Target: YhbY family RNA-binding protein from a Candidatus Bathyarchaeota archaeon.

Target sequence: MLTPREKKLIKKLSHDLKPLIRIGKNGVTPATIANIDKALNDHELIKIKYLEHKDQKNTLTRQITEETGSELINRIGNTIVLYREGPHQKRETHPTKKQTKTRR

Starting antibody Fv, numbered sequentially along each chain: VH: QVQLKQSGPGLVQPSQSLSITCTVSGFSLTKYAMHWVRQSPGKGLEWLGVILRDGSTIYNTPFTSRLSINKDNSKSQVFFKMNSLQSNDTAIYYCARFVMLPTRKEEYWGQGTLVTVSA VL: DILLTQSPVILSVSPGERVSFSCRASQSIDKFLHWYQQRTNGSPRLLIKYASELVSGIPSRFSGSGSGTDFTLSINSVESEDIADYYCQQLYSWPLTFGAGTKLELK

In silico complex, binder last:
Amino acid sequence: MLTPREKKLIKKLSHDLKPLIRIGKNGVTPATIANIDKALNDHELIKIKYLEHKDQKNTLTRQITEETGSELINRIGNTIVLYREGPHQKRETHPTKKQTKTRR
Amino acid sequence: QVQLKQSGPGLVQPSQSLSITCTVSGFSLTKYAMHWVRQSPGKGLEWLGVILRDGSTIYNTPFTSRLSINKDNSKSQVFFKMNSLQSNDTAIYYCARFVMLPTRKEEYWGQGTLVTVSA
Amino acid sequence: DILLTQSPVILSVSPGERVSFSCRASQSIDKFLHWYQQRTNGSPRLLIKYASELVSGIPSRFSGSGSGTDFTLSINSVESEDIADYYCQQLYSWPLTFGAGTKLELK
């Protein structure tokens, strides 16, 4: 789980991301969730755009984060940014002590 | 070791309710959704619904008025209840932890519970 | 709901032969299809996930192919332990649905 400081940094980094996944008329389906899971595994930080179901964004975003184990970093209009730590890296939690990151 | 153990078989009279408990071990119900499926000669394998990690549910449309899935995370138990059974509800009922994400590798099914609805 | 049509209903083969099982979806489901084996008195067992990915612990004689609407499960040399019913399942949209199955039997 990210600290508030880490969220602010990642939020700044996410501004130039292009949406990888778009939520269309079918909404959030098992296929949508599976595609988001793969994208998070490949990129850790992704942007998703709601083309449809904009009045349901809060409910659908909660479903996505729960089913993928991801964290909502930002929401701007109809765009959300999700983060999930990848299988090959561990995040350091103590800025004054550093551990060698372990790839998985 | 992951296991899904279901409560035993049942004889149910028409219009009565069915209750099945699925007790899980080797994983947390806070980390995995749990699905329910039945298998009958008439309709084969039929997905009934899912309880998600946060306790919310999605039911197959024909069952929405009479199906209730609940859980107790601290007891590692999922509770399946279906009301108003009729003879065509005779089936083997399964709980299962499905592979629903590409990053997941293993799927587990309970042993099944035979439910017979008397005529 | 997405309908999965499996054919044939029964496959009757000799040991060592290659067999193929067909599953056709009523609409495109991309690769969101699983294959299951169910032996007599057993629960379904996942063989192939996402059309073509062999599940760990499943013998390499099993393989899957296809995308969109047409999918195939193959056993390249049937063994006696492969006598079972075989089902496809789509994971593209709610509700999840299964095919009616194909029975594999030995001559």
């Amino acid at each position: 789980m990210l600290t508030p400081r880490e969220k602010k940094l990642i939020k700044k980094l996410s501004h130039d991301l292009k949406p990888l996944i778009r939520i269309g008329k079918n909404g959030v389906t098992p296929a949508t969730i599976a595609n988001i899971d793969k994208a998070l595994n490949d990129h850790e930080l992704i942007k998703i755009k709601y083309l449809e179901h904009k009045d349901q964004k809060n409910t659908l975003t909660r479903q996505i984060t729960e089913e993928t184990g991801s964290e909502l970093i930002n929401r701007i209009g109809n765009t959300i940014v999700l983060y999930r730590e990848g299988p090959h890296q561990k995040r350091e939690t103590h800025p004054t002590k550093k551990q060698t990151k372990t790839r998985r | 070791q992951v296991q899904l153990k279901q409560s035993g078989p049942g004889l149910v009279q028409p219009s009565q309710s069915l209750s099945i408990t699925c007790t899980v071990s080797g994983f947390s119900l806070t980390k995995y959704a749990m699905h329910w499926v039945r298998q009958s000669p008439g309709k084969g394998l039929e997905w009934l619904g899912v309880i998600l990690r946060d306790g919310s549910t999605i039911y197959n449309t024909p069952f929405t008025s009479r199906l209730s899935i609940n859980k107790d995370n601290s007891k590692s138990q999922v509770f399946f209840k279906m009301n108003s059974l009729q003879s065509n509800d005779t089936a083997i009922y399964y709980c299962a932890r499905f592979v629903m994400l590409p990053t997941r590798k293993e799927e587990y099914w309970g042993q099944g519970t035979l439910v017979t609805v008397s005529a | 709901d997405i309908l999965l049509t499996q054919s044939p209903v029964i496959l009757s083969v000799s040991p060592g032969e290659r067999v193929s099982f067909s599953c056709r979806a009523s609409q495109s489901i991309d690769k969101f299809l699983h294959w299951y084996q169910q032996r007599t008195n057993g629960s379904p067992r996942l063989l192939i996930k996402y059309a073509s990915e062999l599940v760990s612990g499943i013998p390499s004689r099993f393989s899957g192919s296809g995308s969109g609407t047409d999918f195939t499960l193959s056993i390249n040399s049937v063994e006696s332990e492969d006598i079972a019913d075989y089902y496809c399942q789509q994971l593209y949209s709610w509700p999840l649905t299964f095919g009616a199955g194909t029975k594999l039997e030995l001559k």

Nothing was measured at the bench; all structures and effects on binding were computed.

## Step 1: VH L52W, L101M

VH L52W and L101M were examined together. VH L52 had rested against target E67, and VH L101 against target I33 and D37. Predicted binding was greatly diminished, and the starting design remained the parent. The variant could not be placed reliably; tryptophan may have crowded the interface, but neither mutation was tested alone.

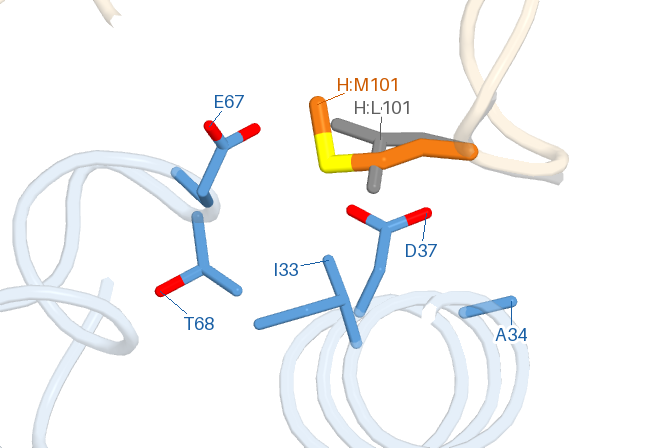
VH L101M near target I33, A34 and D37, with the old side chain gray, the new one orange and target residues blue. Here and below, any dashes link polar atoms that lie close in one sampled model; only those that persist from model to model count as bonds in the text.

## Step 2: VL F32M, L91V, L96I

VL F32 had packed against target A31 and A34, while VL L91 grazed target P30 and A31, and VL L96 grazed P30. Compared with the parent, F32M with L91V and L96I was predicted to reduce affinity sharply. No dependable complex emerged. Losing a flat ring over the small alanines was one possible cause.

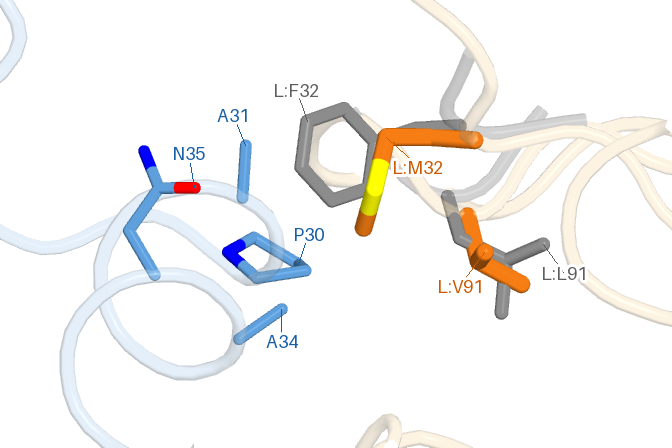
VL F32M and L91V near target P30, A31 and A34.

## Step 3: VH R53K, L101F

VH R53 had leaned on target E66 and hydrogen-bonded to its backbone; VH L101 had met target I33 and D37. Per the model, R53K with L101F probably impaired recognition severely. The binding geometry was uncertain, though lysine may have lacked arginine's reach, or phenylalanine may have fitted poorly.

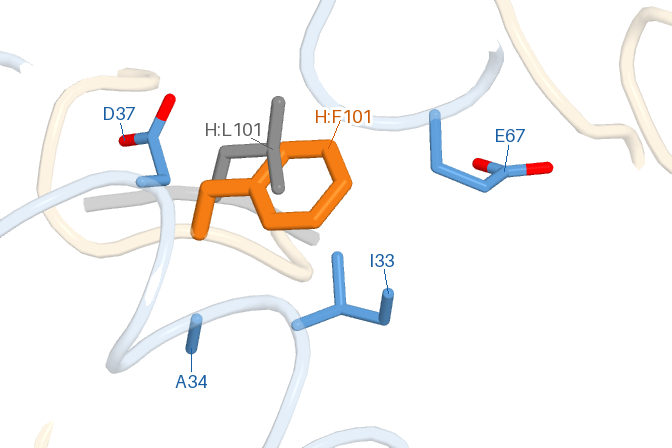
VH L101F near target I33, A34 and D37.

## Step 4: VL F32T, L91I

VL F32T removed the ring covering target A31 and A34, and VL L91I reshaped a light contact with target P30 and A31. Binding was expected to be far weaker than the parent's. No trustworthy pose resulted, but a second loss on replacing VL F32 suggested that its broad surface mattered.

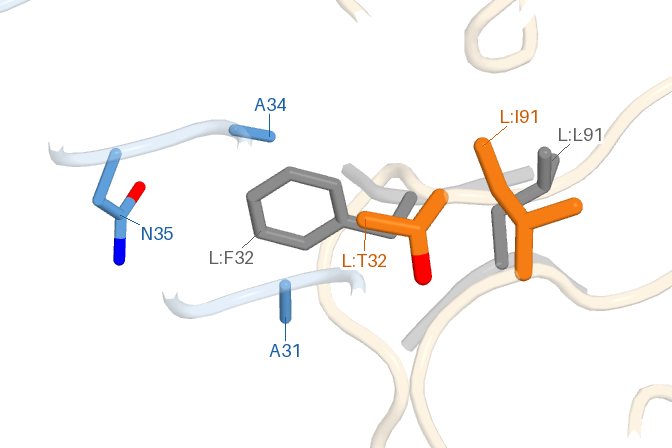
VL F32T and L91I near target A31, A34 and N35.

## Step 5: VH R53L, VL L96F

Next came VH R53L, replacing a hydrogen-bond donor to the target E66 backbone, and VL L96F, at the edge of target P30. The pair badly hurt predicted binding and left the contacts unresolved. Leucine's side chain cannot donate that bond, although the larger VL residue could equally have been responsible.

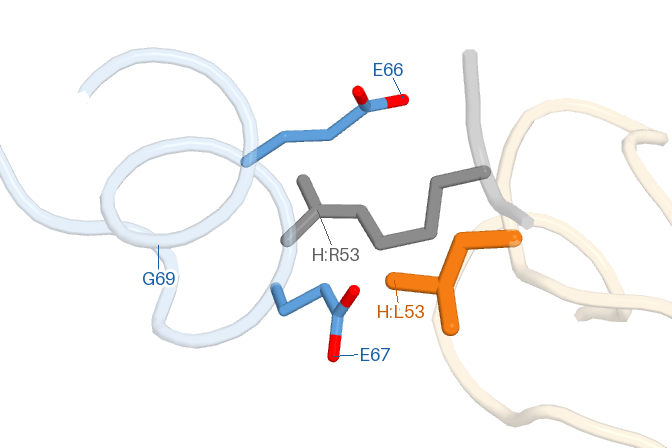
VH R53L near target E66, E67 and G69.

## Step 6: VH L101N, T103S

The VH L101N and T103S variant was assessed. VH L101 had touched target I33 and D37. VH T103 had hydrogen-bonded to D37 through both backbone and side chain, and packed against it and target N41. Predicted binding was on par with the parent's, and the parent was kept.

VH N101 touched only target D37, while VH S103 lost the packing but kept both hydrogen bonds. Those bonds, which serine can form as threonine does, seemed to matter more than the surrounding hydrophobic contact.

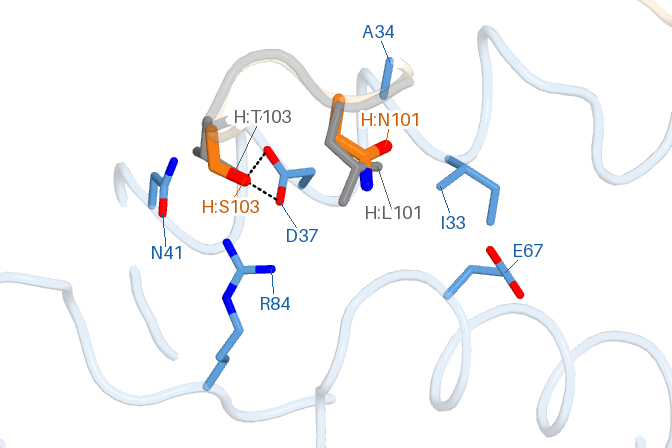
VH L101N and T103S near target I33, D37 and N41.

## Step 7: VL Y92H, L96N

Here VL Y92H and L96N were examined. VL Y92 had lain against target A31, sharing a backbone-to-backbone hydrogen bond, and VL L96 had brushed target P30. Modelled binding was greatly diminished, with no reliable placement. A polar asparagine may have been a poor substitute for leucine beside the proline.

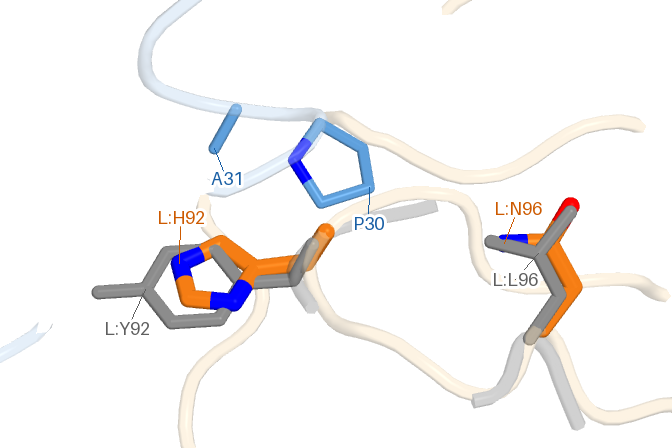
VL Y92H and L96N near target P30 and A31.

## Step 8: VH A33S, VL Y92H

VL Y92H, at the contact with target A31, was now paired with VH A33S, where alanine had made no lasting contact. The pair was predicted to enhance affinity and became the parent.

VH S33 lightly touched target E67. VL H92 kept the A31 contacts, and its backbone gained a hydrogen bond to target T29. Either mutation could have supplied the gain, but the tolerance of histidine pointed to VL L96N as the problem in step 7.

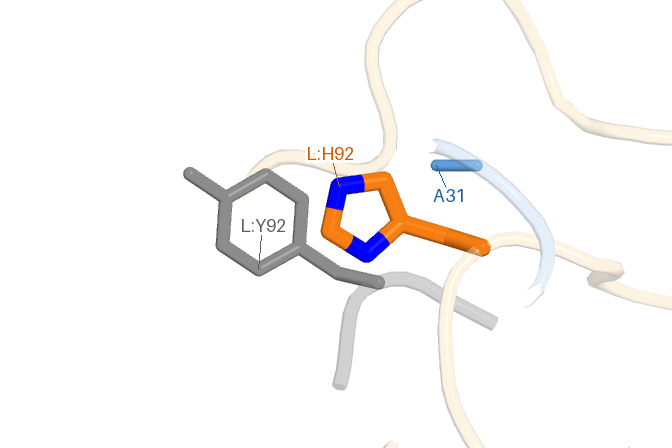
VL Y92H beside target A31.

## Step 9: VH L52R, D54F

In the parent, VH L52 sat against target E67 and VH D54 against target E66. Per the model, L52R with D54F probably impaired recognition severely. No credible pose was available to explain it; offering arginine to this acidic patch was not enough, at least alongside the phenylalanine.

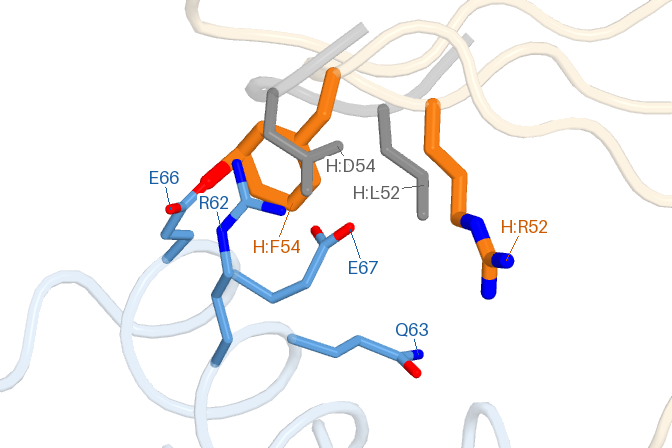
VH L52R and D54F near target R62, E66 and E67.

## Step 10: VH E106D, VL L96R

VH E106D shortened a residue without a persistent target contact, and VL L96R replaced the leucine skimming target P30. Binding was expected to be far weaker than the parent's. The complex was poorly defined, and a long, charged side chain in place of VL L96 seemed the likelier cause.

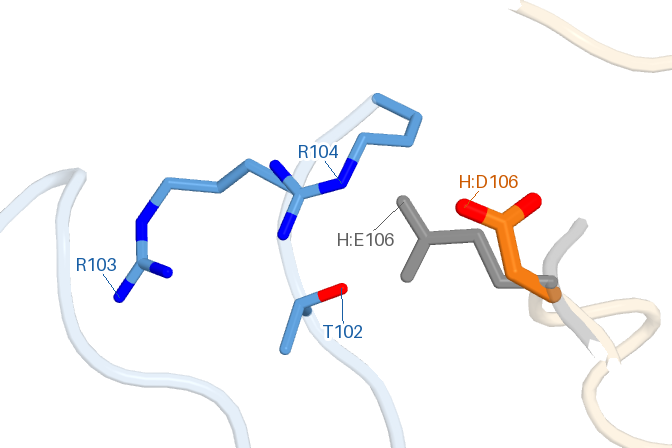
VH E106D, with the variant overlaid on the parent's pose, and target T102, R103 and R104.

## Step 11: VH L52Y, T103Q

This step combined VH L52Y, at the contact with target E67, and VH T103Q, at the threonine engaging target D37 and N41. The mutations hurt predicted binding substantially.

VH Y52 still met target E67. VH Q103 hydrogen-bonded to target D37 and R84, but lost its backbone bond to D37 and its packing against N41. VH R53 gained a salt bridge to target E66 while losing its packing and a backbone hydrogen bond with E67, and VH D54 lay near the like-charged E66. The larger side chains may have displaced both loops at a cost the new bonds did not repay.

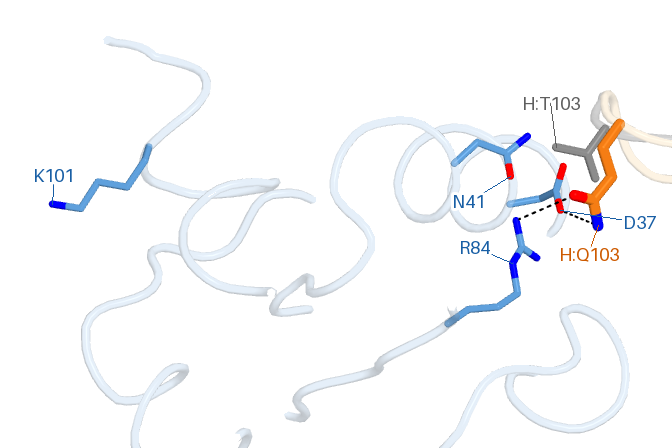
VH T103Q near target D37, N41 and R84.

## Step 12: VL L91V, S93N

The variant assessed carried VL L91V and S93N. Both old residues had grazed target P30, with the leucine also reaching target A31. Computed binding was stronger than the parent's, and both mutations were carried forward.

VL V91 kept the same faint contacts, and VL N93 added one with target T29. These small differences did not clearly explain the gain, but the result made L91V a less likely culprit in step 2.

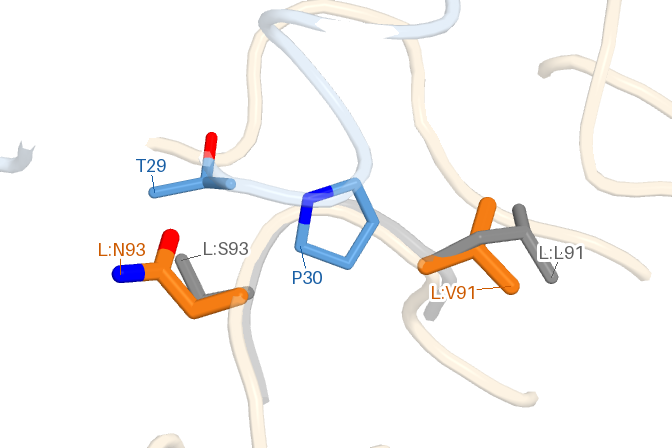
VL L91V and S93N near target T29 and P30.

## Step 13: VH E106D, VL H92A

VH E106D was examined with VL H92A. The glutamate had no steady partner on the target; the histidine had packed against target A31 and bonded through its backbone to target T29 and A31. Predicted binding was essentially unaffected, and the parent stayed.

VL A92 lost the packing but retained both bonds, suggesting that this position worked mainly through its backbone. VH D106 still made no steady contact, and its tolerance further implicated VL L96R in step 10.

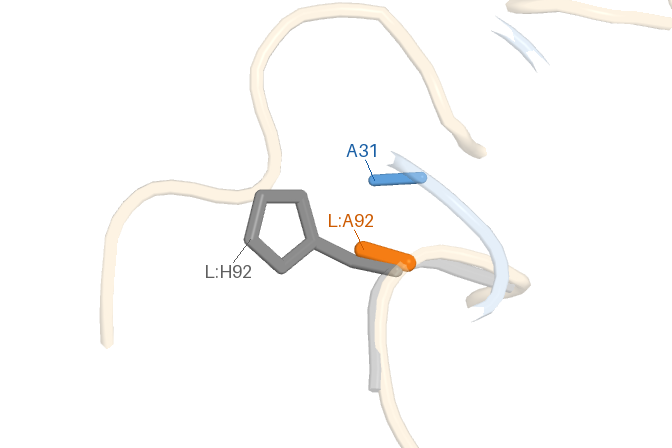
VL H92A beside target A31.

## Step 14: VL F32Y, N93Y, L96F

VL F32 had covered target A31 and A34, VL N93 had brushed target T29 and P30, and VL L96 had just reached P30. Compared with the parent, F32Y with N93Y and L96F was predicted to reduce affinity greatly. No pose could be trusted, but three enlarged side chains plausibly crowded the start of the target helix.

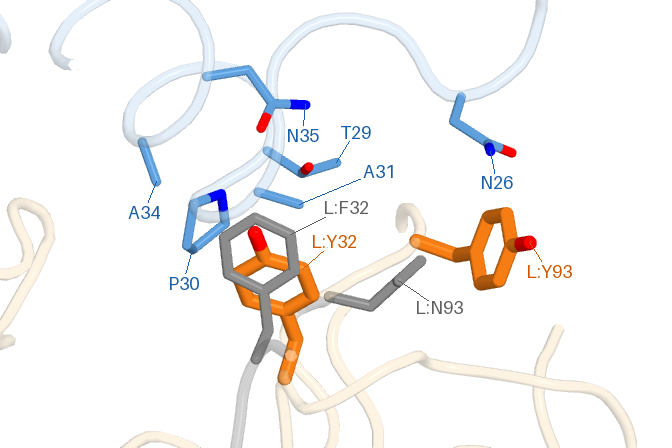
VL F32Y and N93Y near target T29, P30, A31 and A34.

## Step 15: VH P102Y, E107D, VL H92Y

VH P102 had rested on target A34 and D37, VH E107 had no stable contact, and VL H92 had engaged target T29 and A31. Per the model, VH P102Y and E107D with the VL H92Y reversion probably enhanced recognition. This variant became the parent.

VH Y102 packed against target A34 and K38, and its backbone hydrogen-bonded to target D37. VL Y92 kept the histidine's contacts, VL N93 settled against target T29, and VH D107 remained unengaged. Replacing proline frees a backbone NH, and a tyrosine ring can lie along lysine's aliphatic stem, so P102Y was a plausible contributor, though it was not isolated.

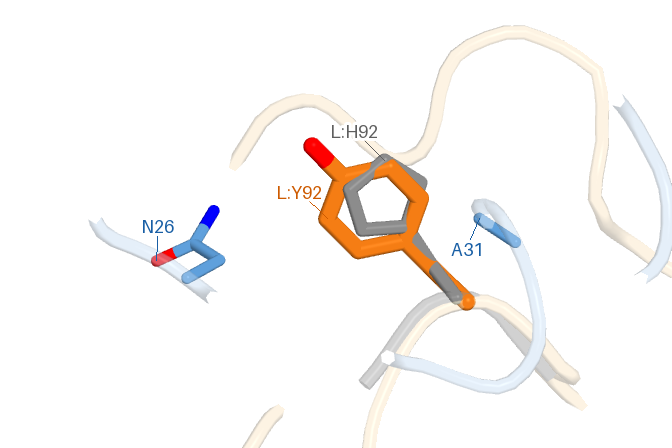
VL H92Y near target N26 and A31.

## Step 16: VH S33T, VL F32Y, W94F

VH S33T altered a slight contact with target E67, while VL F32Y and W94F changed the rings lying on target A31 and P30, respectively. Binding was expected to be far weaker than the parent's, and the parent was retained. The new contacts were unresolved. An added hydroxyl at VL 32 or reduced cover over the proline could have contributed.

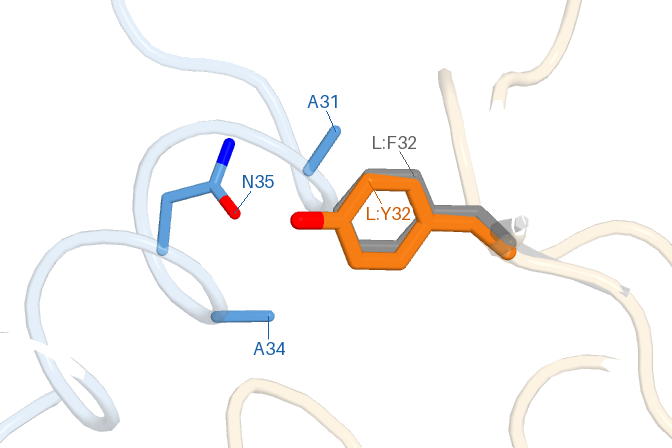
VL F32Y, with the variant overlaid on the parent's pose, near target A31, A34 and N35.

## Final design

The step 15 variant was the best overall, with far better predicted binding than the start. It carried VH A33S, P102Y and E107D, and VL L91V and S93N.

Final sequence: VH: QVQLKQSGPGLVQPSQSLSITCTVSGFSLTKYSMHWVRQSPGKGLEWLGVILRDGSTIYNTPFTSRLSINKDNSKSQVFFKMNSLQSNDTAIYYCARFVMLYTRKEDYWGQGTLVTVSA VL: DILLTQSPVILSVSPGERVSFSCRASQSIDKFLHWYQQRTNGSPRLLIKYASELVSGIPSRFSGSGSGTDFTLSINSVESEDIADYYCQQVYNWPLTFGAGTKLELK

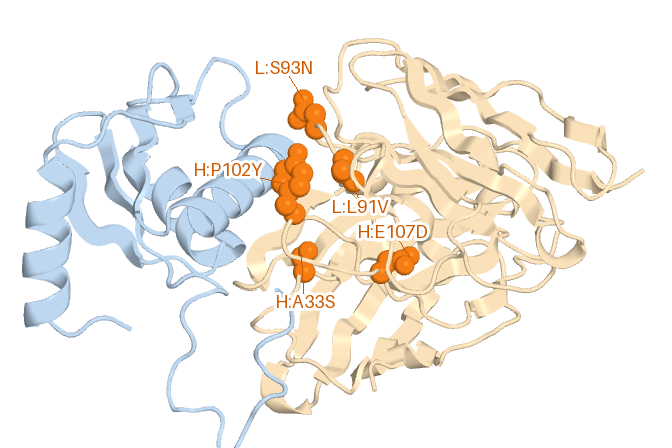
The final complex, with the target pale blue, the binder pale orange and side chains that differ from the start as orange spheres.

## What the predictions favored

Around target D37, the predictions favored hydrogen bonds from CDR-H3, using the backbones of VH 102 and 103 and a small hydroxyl side chain at 103. Tyrosine at VH 102 added packing against target K38, and VH 101 accepted leucine or asparagine.

At target P30 and A31, they favored the rings of VL W94 and F32, with leucine kept at VL 96. VL 92 supplied backbone bonds and tolerated tyrosine, histidine or alanine, while VL V91 and N93 helped as a pair. On the other contacted helix, they favored VH L52 against target E67, VH R53 bonding to the target E66 and E67 backbone, and VH D54 forming a salt bridge with target R62.

The predictions argued against larger residues at VH 52 and against replacing VH R53, VL F32 or VL L96. Every such variant fared far worse, although each also carried other mutations.